# Side-chain preferences of a nanobody against a mycobacterial NfeD-like domain

The target was an NfeD-like C-terminal domain-containing protein from Mycobacterium, and the sequence used may represent a single domain of it.

Target sequence: MSDALAIGCVGKLVVATRGDRGPGEVLVTVRGSKETFLAWSDDPLPKGSMVLVVETRGGRTVVVEPWNE

The site lay largely on β-strands, with adjoining loops and a short helical stretch, and it mixed hydrophobic side chains with charged ones. The binder was a nanobody (VHH) of 118 residues.

Starting design: QVQLQESGGGLVQPGGSLRLSCAASGFTSNVALMSWVRQAPGEGREWVSSINVRNGNPYYADSVKGRFTIARDNVKNTLYLLMDSLKSDDTAVYYCARVDGYEGIKSWGQGTQVTVSS

A model of the two together, with the target as the first chain:
């Protein structure tokens, strides 16, 4: 399954990110199925944050940014 | 009929430049990204670049960073991919896509062929 299908999806952090110090985890619905990816972001983002997946890095790892609804 | 239509592909020598266009209609809200994806013969689809439609932030695959530029014209609802310093590895059919943040990729265009040949 291609991680690229997650690009452009909105998800929710289930584990906070720590900027360049470490990834969090994002829960995303991809084609009707909930999937969890390791998530990096430029700035630390707390658990529960809504985020947009903007890049993939392979290995079920994505880059996210804050999603403002 | 056609919601997304790519154009601007062609045959170019290595080091050359092309500008791809994607004319889009219909979708306005909940679209999070517009994206370029490419597919070389015998390979799967590869993400190339995206732009966040709300804040304008661009994103690029490592293989194209520094060479490709994504841009969007909000008035014409047209997505562009400016490709410089083209390499043979860039040969592919290029597709434009709209990505809904909650429903994923809604559709693809028919694609435009880019061929980089020495």
């Amino acid at each position: 399954m291609s991680d690229a299908l997650a690009i452009g999806c909105v998800g929710k952090l289930v584990v906070a990110t720590r900027g360049d110090r470490g990834p969090g985890e994002v829960l995303v619905t991809v084609r009707g199925s909930k999937e969890t990816f390791l998530a990096w972001s430029d700035d630390p983002l707390p658990k529960g944050s809504m985020v947009l997946v903007v890049e993939t890095r392979g290995g079920r790892t994505v880059v996210v940014e804050p999603w403002n609804e | 009929q056609v919601q997304l239509q790519e154009s601007g592909g062609g045959l170019v020598q290595p080091g050359g430049s092309l500008r791809l266009s994607c004319a889009a209609s219909g979708f306005t809200s909940n679209v999070a990204l517009m994206s370029w994806v490419r597919q070389a013969p015998g390979e799967g689809r590869e993400w190339v670049s995206s732009i966040n439609v709300r804040n304008g932030n661009p994103y690029y695959a490592d293989s194209v960073k520094g060479r490709f530029t994504i841009a969007r014209d909000n008035v014409k609802n047209t997505l562009y991919l400016l490709m410089d310093s083209l390499k043979s590895d860039d040969t592919a059919v290029y597709y434009c896509a709209r990505v809904d943040g909650y429903e994923g990729i809604k559709s693809w265009g028919q694609g435009t062929q880019v061929t980089v040949s020495s």

All structures and binding outcomes described here were computed predictions, and none was measured experimentally. Residues are numbered sequentially along each chain, not by an antibody scheme.

In the starting model, the binder's CDR1 rested on target I7, G8, L52 and W67, while framework W47 touched target I7 and E55. CDR2 met target V54, E55, E65, W67 and N68, and CDR3 met target G8, V10, W67 and E69. Each mutant was made from, and compared with, the best design up to that point, called the baseline.

## Positions across the three CDRs

The substitution of D to E at position 100, in CDR3, ranked worse than the starting baseline. D100 had only grazed target G8, and the mutant could not be placed with confidence. Glutamate keeps the charge and adds one methylene group, and the contacts did not explain why so small a change was costly.

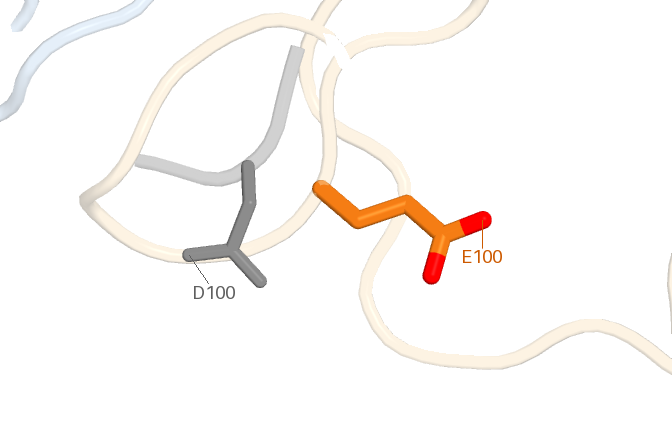
D to E at position 100, with the old side chain gray and the new one orange; target residues, blue in the close-ups, are too distant to be drawn here. Here and below, any dashes link polar atoms that lie close in one sampled model; some don't hold up in repeat predictions, and the text doesn't count them.

Predicted affinity fell sharply with Y to L at position 59, in CDR2. The tyrosine had lain against target V54 and E55 and formed a hydrogen bond with target E65. No reliable pose emerged for the mutant, but leucine has neither a flat ring nor a hydroxyl, and either loss could have mattered.

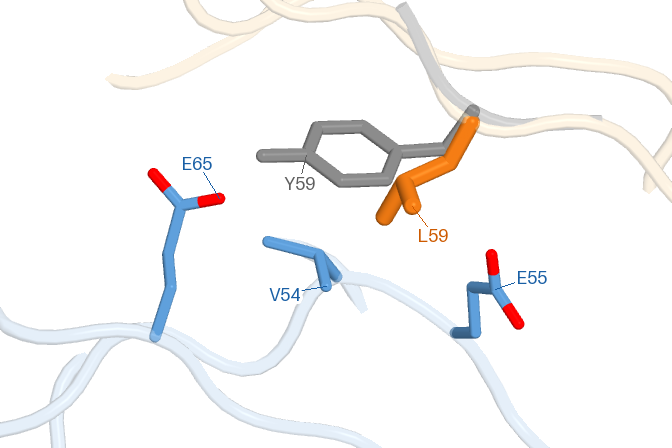
Y to L at position 59, laid onto the earlier design's pose, with target V54, E55 and E65.

In CDR1, L to I at position 33 left the ranking essentially unchanged, and leucine was retained. L33 had packed against target I7, G8 and L52, whereas isoleucine reached only G8 and L52. The contact with I7 from this position therefore appeared dispensable.

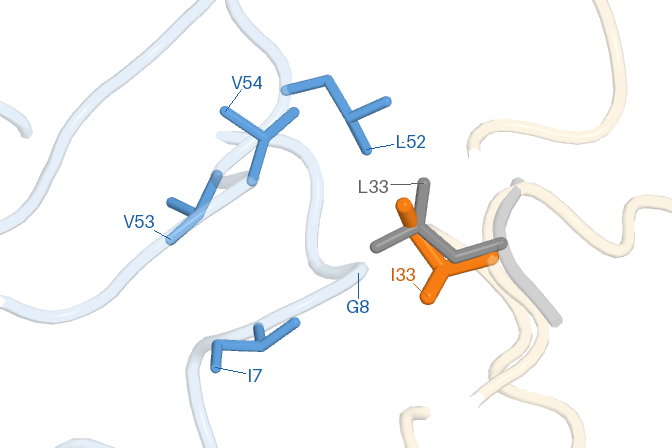
L to I at position 33, with target I7, G8, L52, V53 and V54.

The mutant with Y to G at position 59 was far inferior by the score. Glycine removed the whole side chain that had met target V54, E55 and E65, and the binding geometry became uncertain. Added backbone flexibility may have compounded the loss.

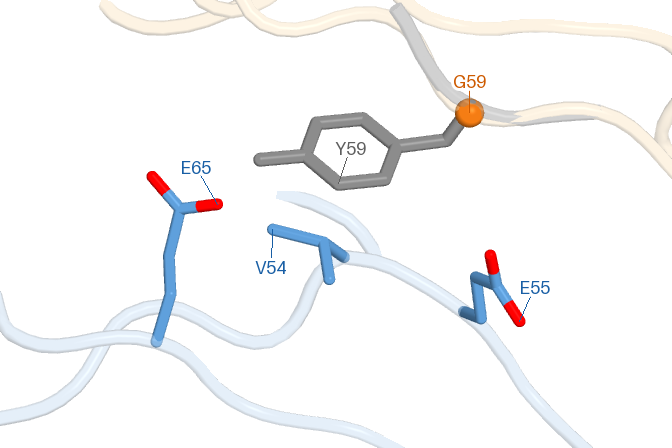
Y to G at position 59, superposed on the earlier design's pose, beside target V54, E55 and E65.

A change of Y to I at position 102, in CDR3, was predicted to destabilize the complex. Y102 had packed against target V10 and made hydrogen bonds to target W67 and E69. An isoleucine side chain cannot form such bonds, which was a plausible cause, although the mutant's pose was too doubtful to confirm it.

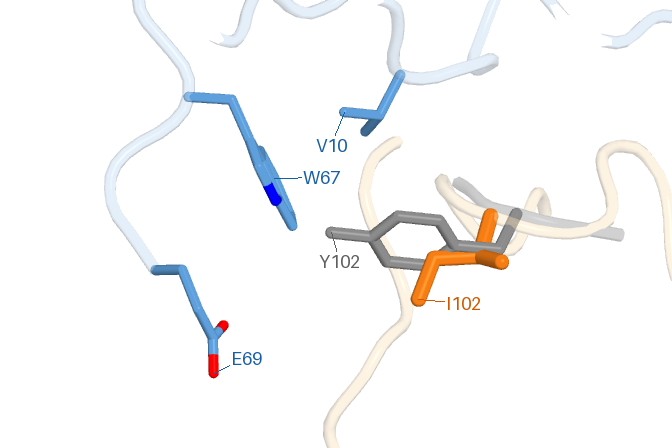
Y to I at position 102, with target V10, W67 and E69.

Back in CDR2, Y to M at position 59 ranked far worse. The model gave no dependable arrangement to compare with the tyrosine's contacts at target V54, E55 and E65. Methionine is flexible and nonpolar, so this result, like that for leucine, suggested that hydrophobic bulk alone was insufficient here.

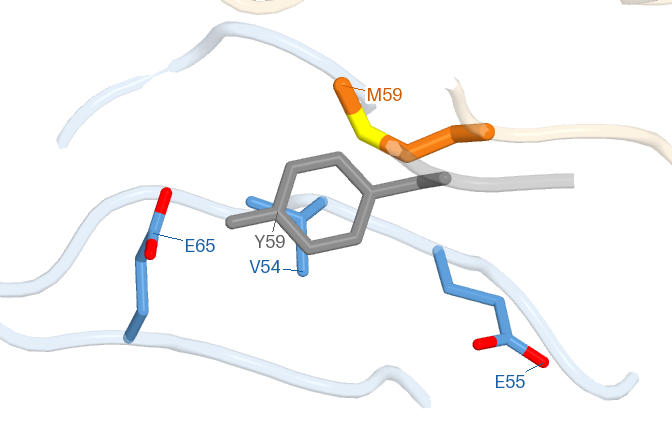
Y to M at position 59, with target V54, E55 and E65.

The substitution of Y to K at position 59 was expected to reduce affinity, though less severely than the other replacements of this residue. A positive charge near target E55 and E65 might have partly compensated for the tyrosine's lost packing and hydrogen bond. That remained conjecture, because the lysine mutant had no trustworthy pose.

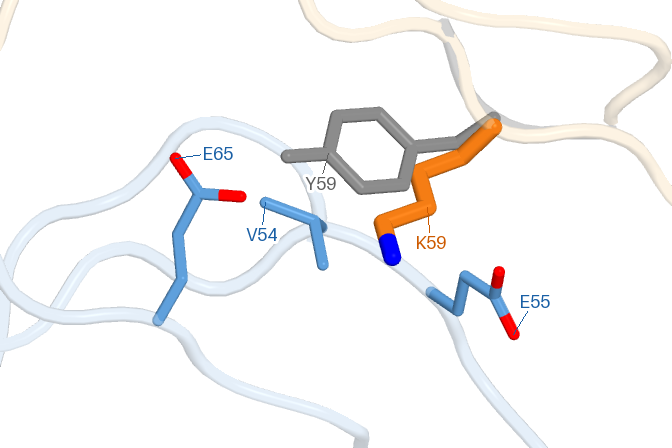
Y to K at position 59, laid onto the earlier design's pose, near target V54, E55 and E65.

With V to F at position 99, in CDR3, predicted affinity fell. Valine had sat against target G8, where the absence of a side chain allows a close approach to the backbone. A phenyl ring may have been too large for that space, but the mutant's placement was too uncertain to establish a clash.

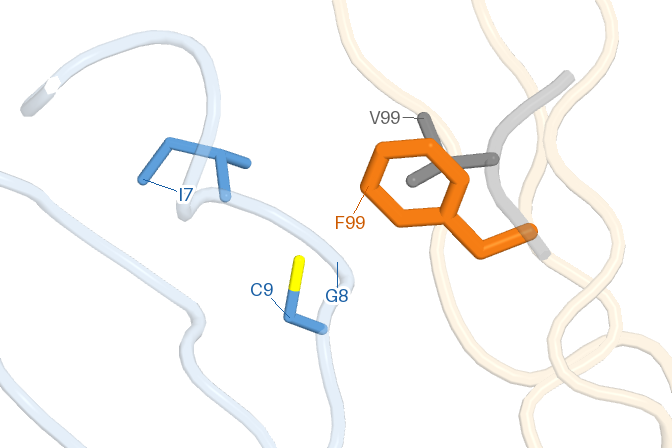
V to F at position 99, with target I7, G8 and C9.

The mutant with L to V at position 33 ranked level with the baseline and was not carried forward. Like isoleucine, valine kept target G8 and L52 while giving up I7. This CDR1 position seemed to accept aliphatic side chains of differing size and branching.

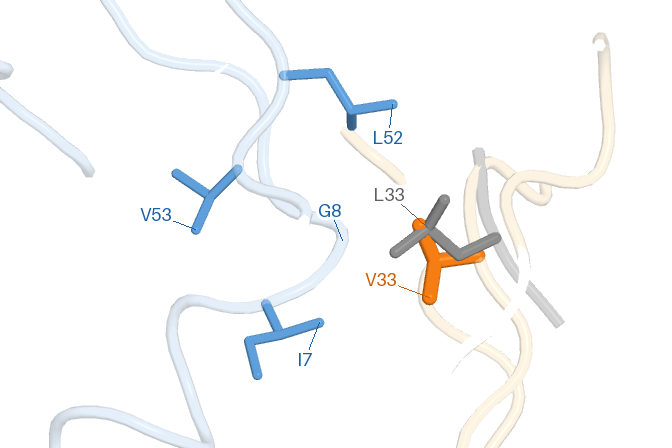
L to V at position 33, with target I7, G8, L52 and V53.

In CDR2, R to W at position 54 was inferior by the score, leaving the starting design as the baseline. Arginine had rested on target W67 and formed a hydrogen bond with the backbone of target N68. The rigid, bulky indole may have fitted poorly there, although its contacts could not be reliably modelled.

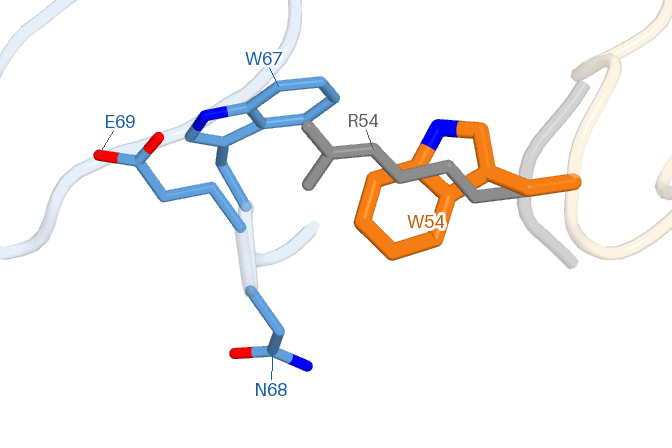
R to W at position 54, with target W67, N68 and E69.

## The target strands around V10 and E65

The substitution of G to S at position 101, in CDR3, ranked better and became the baseline. Glycine had made a backbone-to-backbone hydrogen bond with target V10. Serine preserved it, added a hydrogen bond to the backbone of target G8 and packed against target C9.

Further along the loop, binder E103 and G104 gained backbone-to-backbone hydrogen bonds with target G32 and R31, respectively, and binder K106 bonded to the backbone of target A4. In CDR2, N55 lost its hydrogen bond to target E65. A small side chain in place of flexible glycine may have helped CDR3 settle more fully against the target.

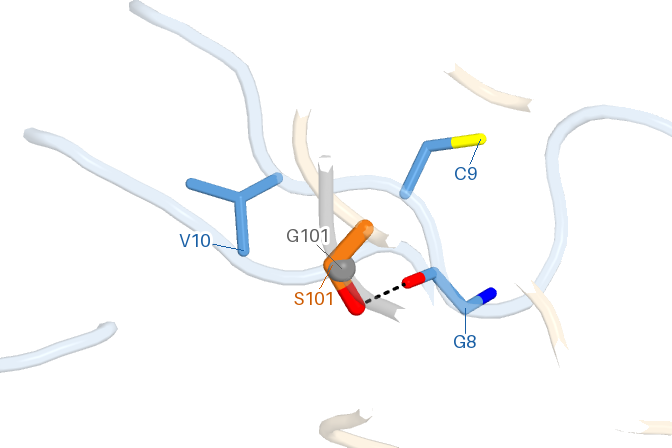
G to S at position 101, with target G8, C9 and V10.

On this baseline, N to G at position 52, in CDR2, was predicted to destabilize the complex severely. The asparagine had made a hydrogen bond to target E65, and without it no convincing pose was obtained. That bond may have been especially valuable once binder N55 no longer reached E65, or glycine may have loosened the loop itself.

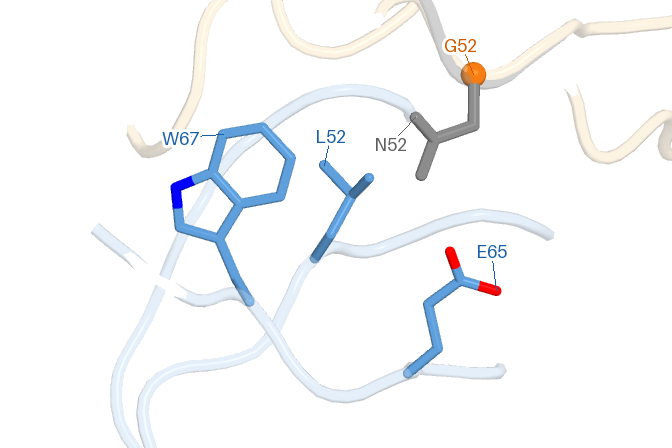
N to G at position 52, laid onto the earlier design's pose, with target L52, E65 and W67.

Predicted affinity rose with S to V at position 101, and this mutant replaced the baseline. Valine kept the backbone hydrogen bond with target V10 but exchanged serine's contacts at G8 and C9 for packing against target V10 and W67. The bonds from binder E103 to target G32 and from binder K106 to target A4 also disappeared. Covering nonpolar surface with a compact, β-branched side chain was apparently worth more than the hydrogen bonds surrendered.

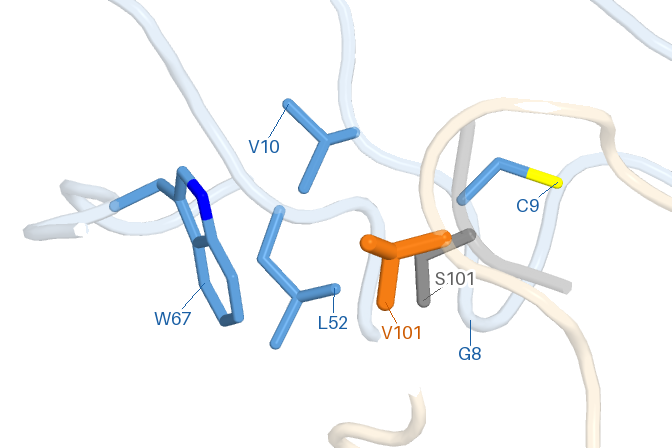
S to V at position 101, with target G8, C9, V10, L52 and W67.

The neighbouring substitution, Y to T at position 102, ranked worse and was set aside. In this baseline the tyrosine packed against target V10 and hydrogen-bonded to target W67. Threonine only brushed target T29, and binder K106 lost its packing against target L5. Since isoleucine had also been unfavourable, the position seemed to need tyrosine's reach, which neither a short polar nor a short nonpolar side chain supplied.

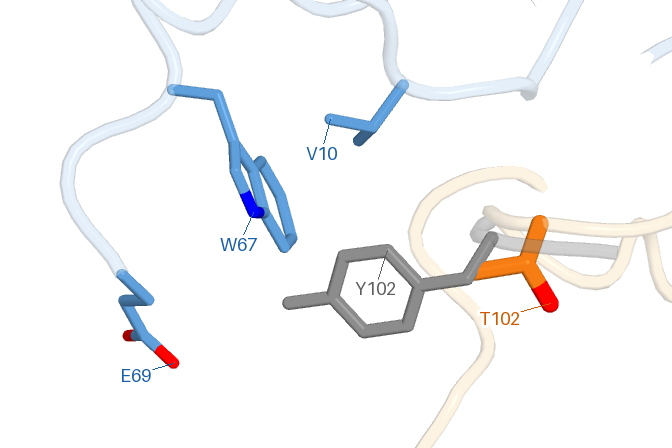
Y to T at position 102, with target V10, W67 and E69.

## The target's N-terminal helix and C-terminal loop

The mutant with K to Y at position 106, in CDR3, was far superior by the score and became the baseline. Lysine had packed against L5 in the target's helix. Tyrosine retained that contact and added a hydrogen bond to the backbone of target I7. Binder E103 also regained its backbone bond with target G32, and binder I105 came to rest against target R31. The ring probably suited the hydrophobic leucine better than a charged, flexible chain did, while holding a hydroxyl within reach of the target backbone.

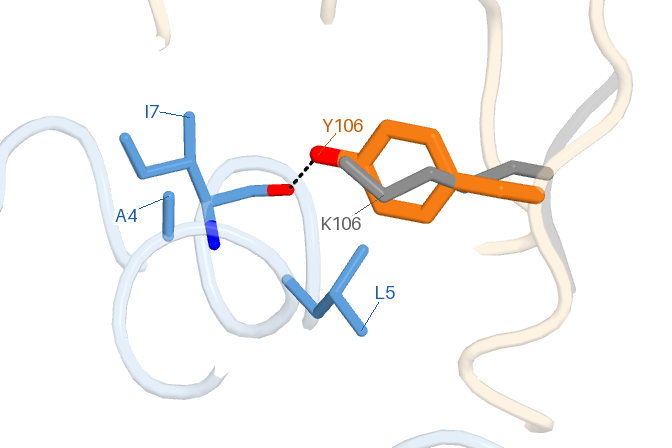
K to Y at position 106, with target A4, L5 and I7.

Predicted affinity hardly moved with R to F at position 54, so arginine stayed. Phenylalanine kept the packing against target W67 but lost the hydrogen bond to the backbone of target N68, suggesting that this bond was not essential. The earlier penalty for tryptophan therefore more likely reflected its size or shape, although the two aromatic residues were tested on different baselines.

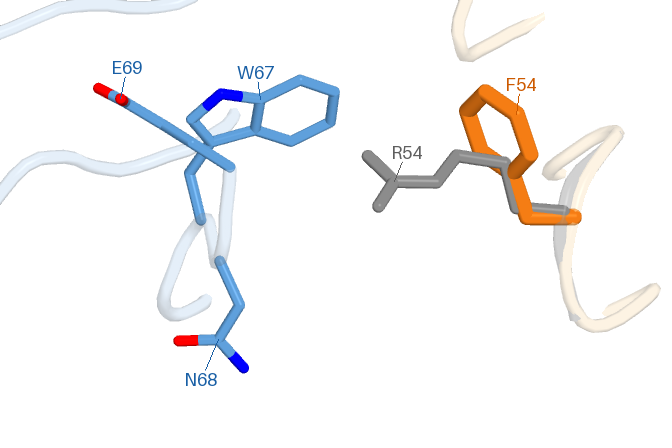
R to F at position 54, with target W67, N68 and E69.

## The interface as a whole

The best design carried G to V at position 101 and K to Y at position 106. It ranked far better than the starting design, and its interface was predicted with confidence.

Final design: QVQLQESGGGLVQPGGSLRLSCAASGFTSNVALMSWVRQAPGEGREWVSSINVRNGNPYYADSVKGRFTIARDNVKNTLYLLMDSLKSDDTAVYYCARVDVYEGIYSWGQGTQVTVSS

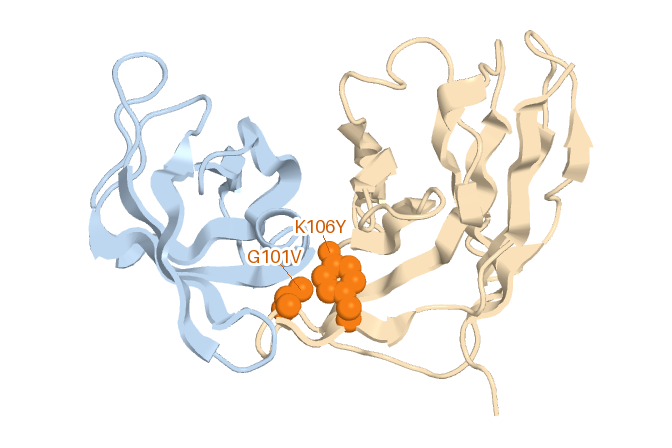
The whole final complex, with the target pale blue, the binder pale orange and the side chains that differ from the start shown as orange spheres.

The predictions favored a CDR3 that combined hydrophobic packing with backbone hydrogen bonds to target V10, R31 and G32. At binder position 101, a compact nonpolar valine against target V10 and W67 was preferred to serine, and serine to glycine. Tyrosine was favored at position 106, where it met target L5 and the I7 backbone, and at position 102, where it spanned target V10 and W67.

In CDR2, the predictions favored tyrosine at position 59, with its ring on target V54 and E55 and its hydroxyl available to E65. Asparagine was strongly preferred to glycine at position 52, although its bond to target E65 was not among the final contacts. Binder position 54 accepted arginine or phenylalanine against target W67, and position 33 accepted leucine, isoleucine or valine against target G8 and L52.

The substitutions most disfavored were leucine, methionine or glycine at binder position 59 and glycine at 52. The predictions also argued against lysine at 59, isoleucine or threonine at 102, and the larger side chains of tryptophan at 54, phenylalanine at 99 and glutamate at 100.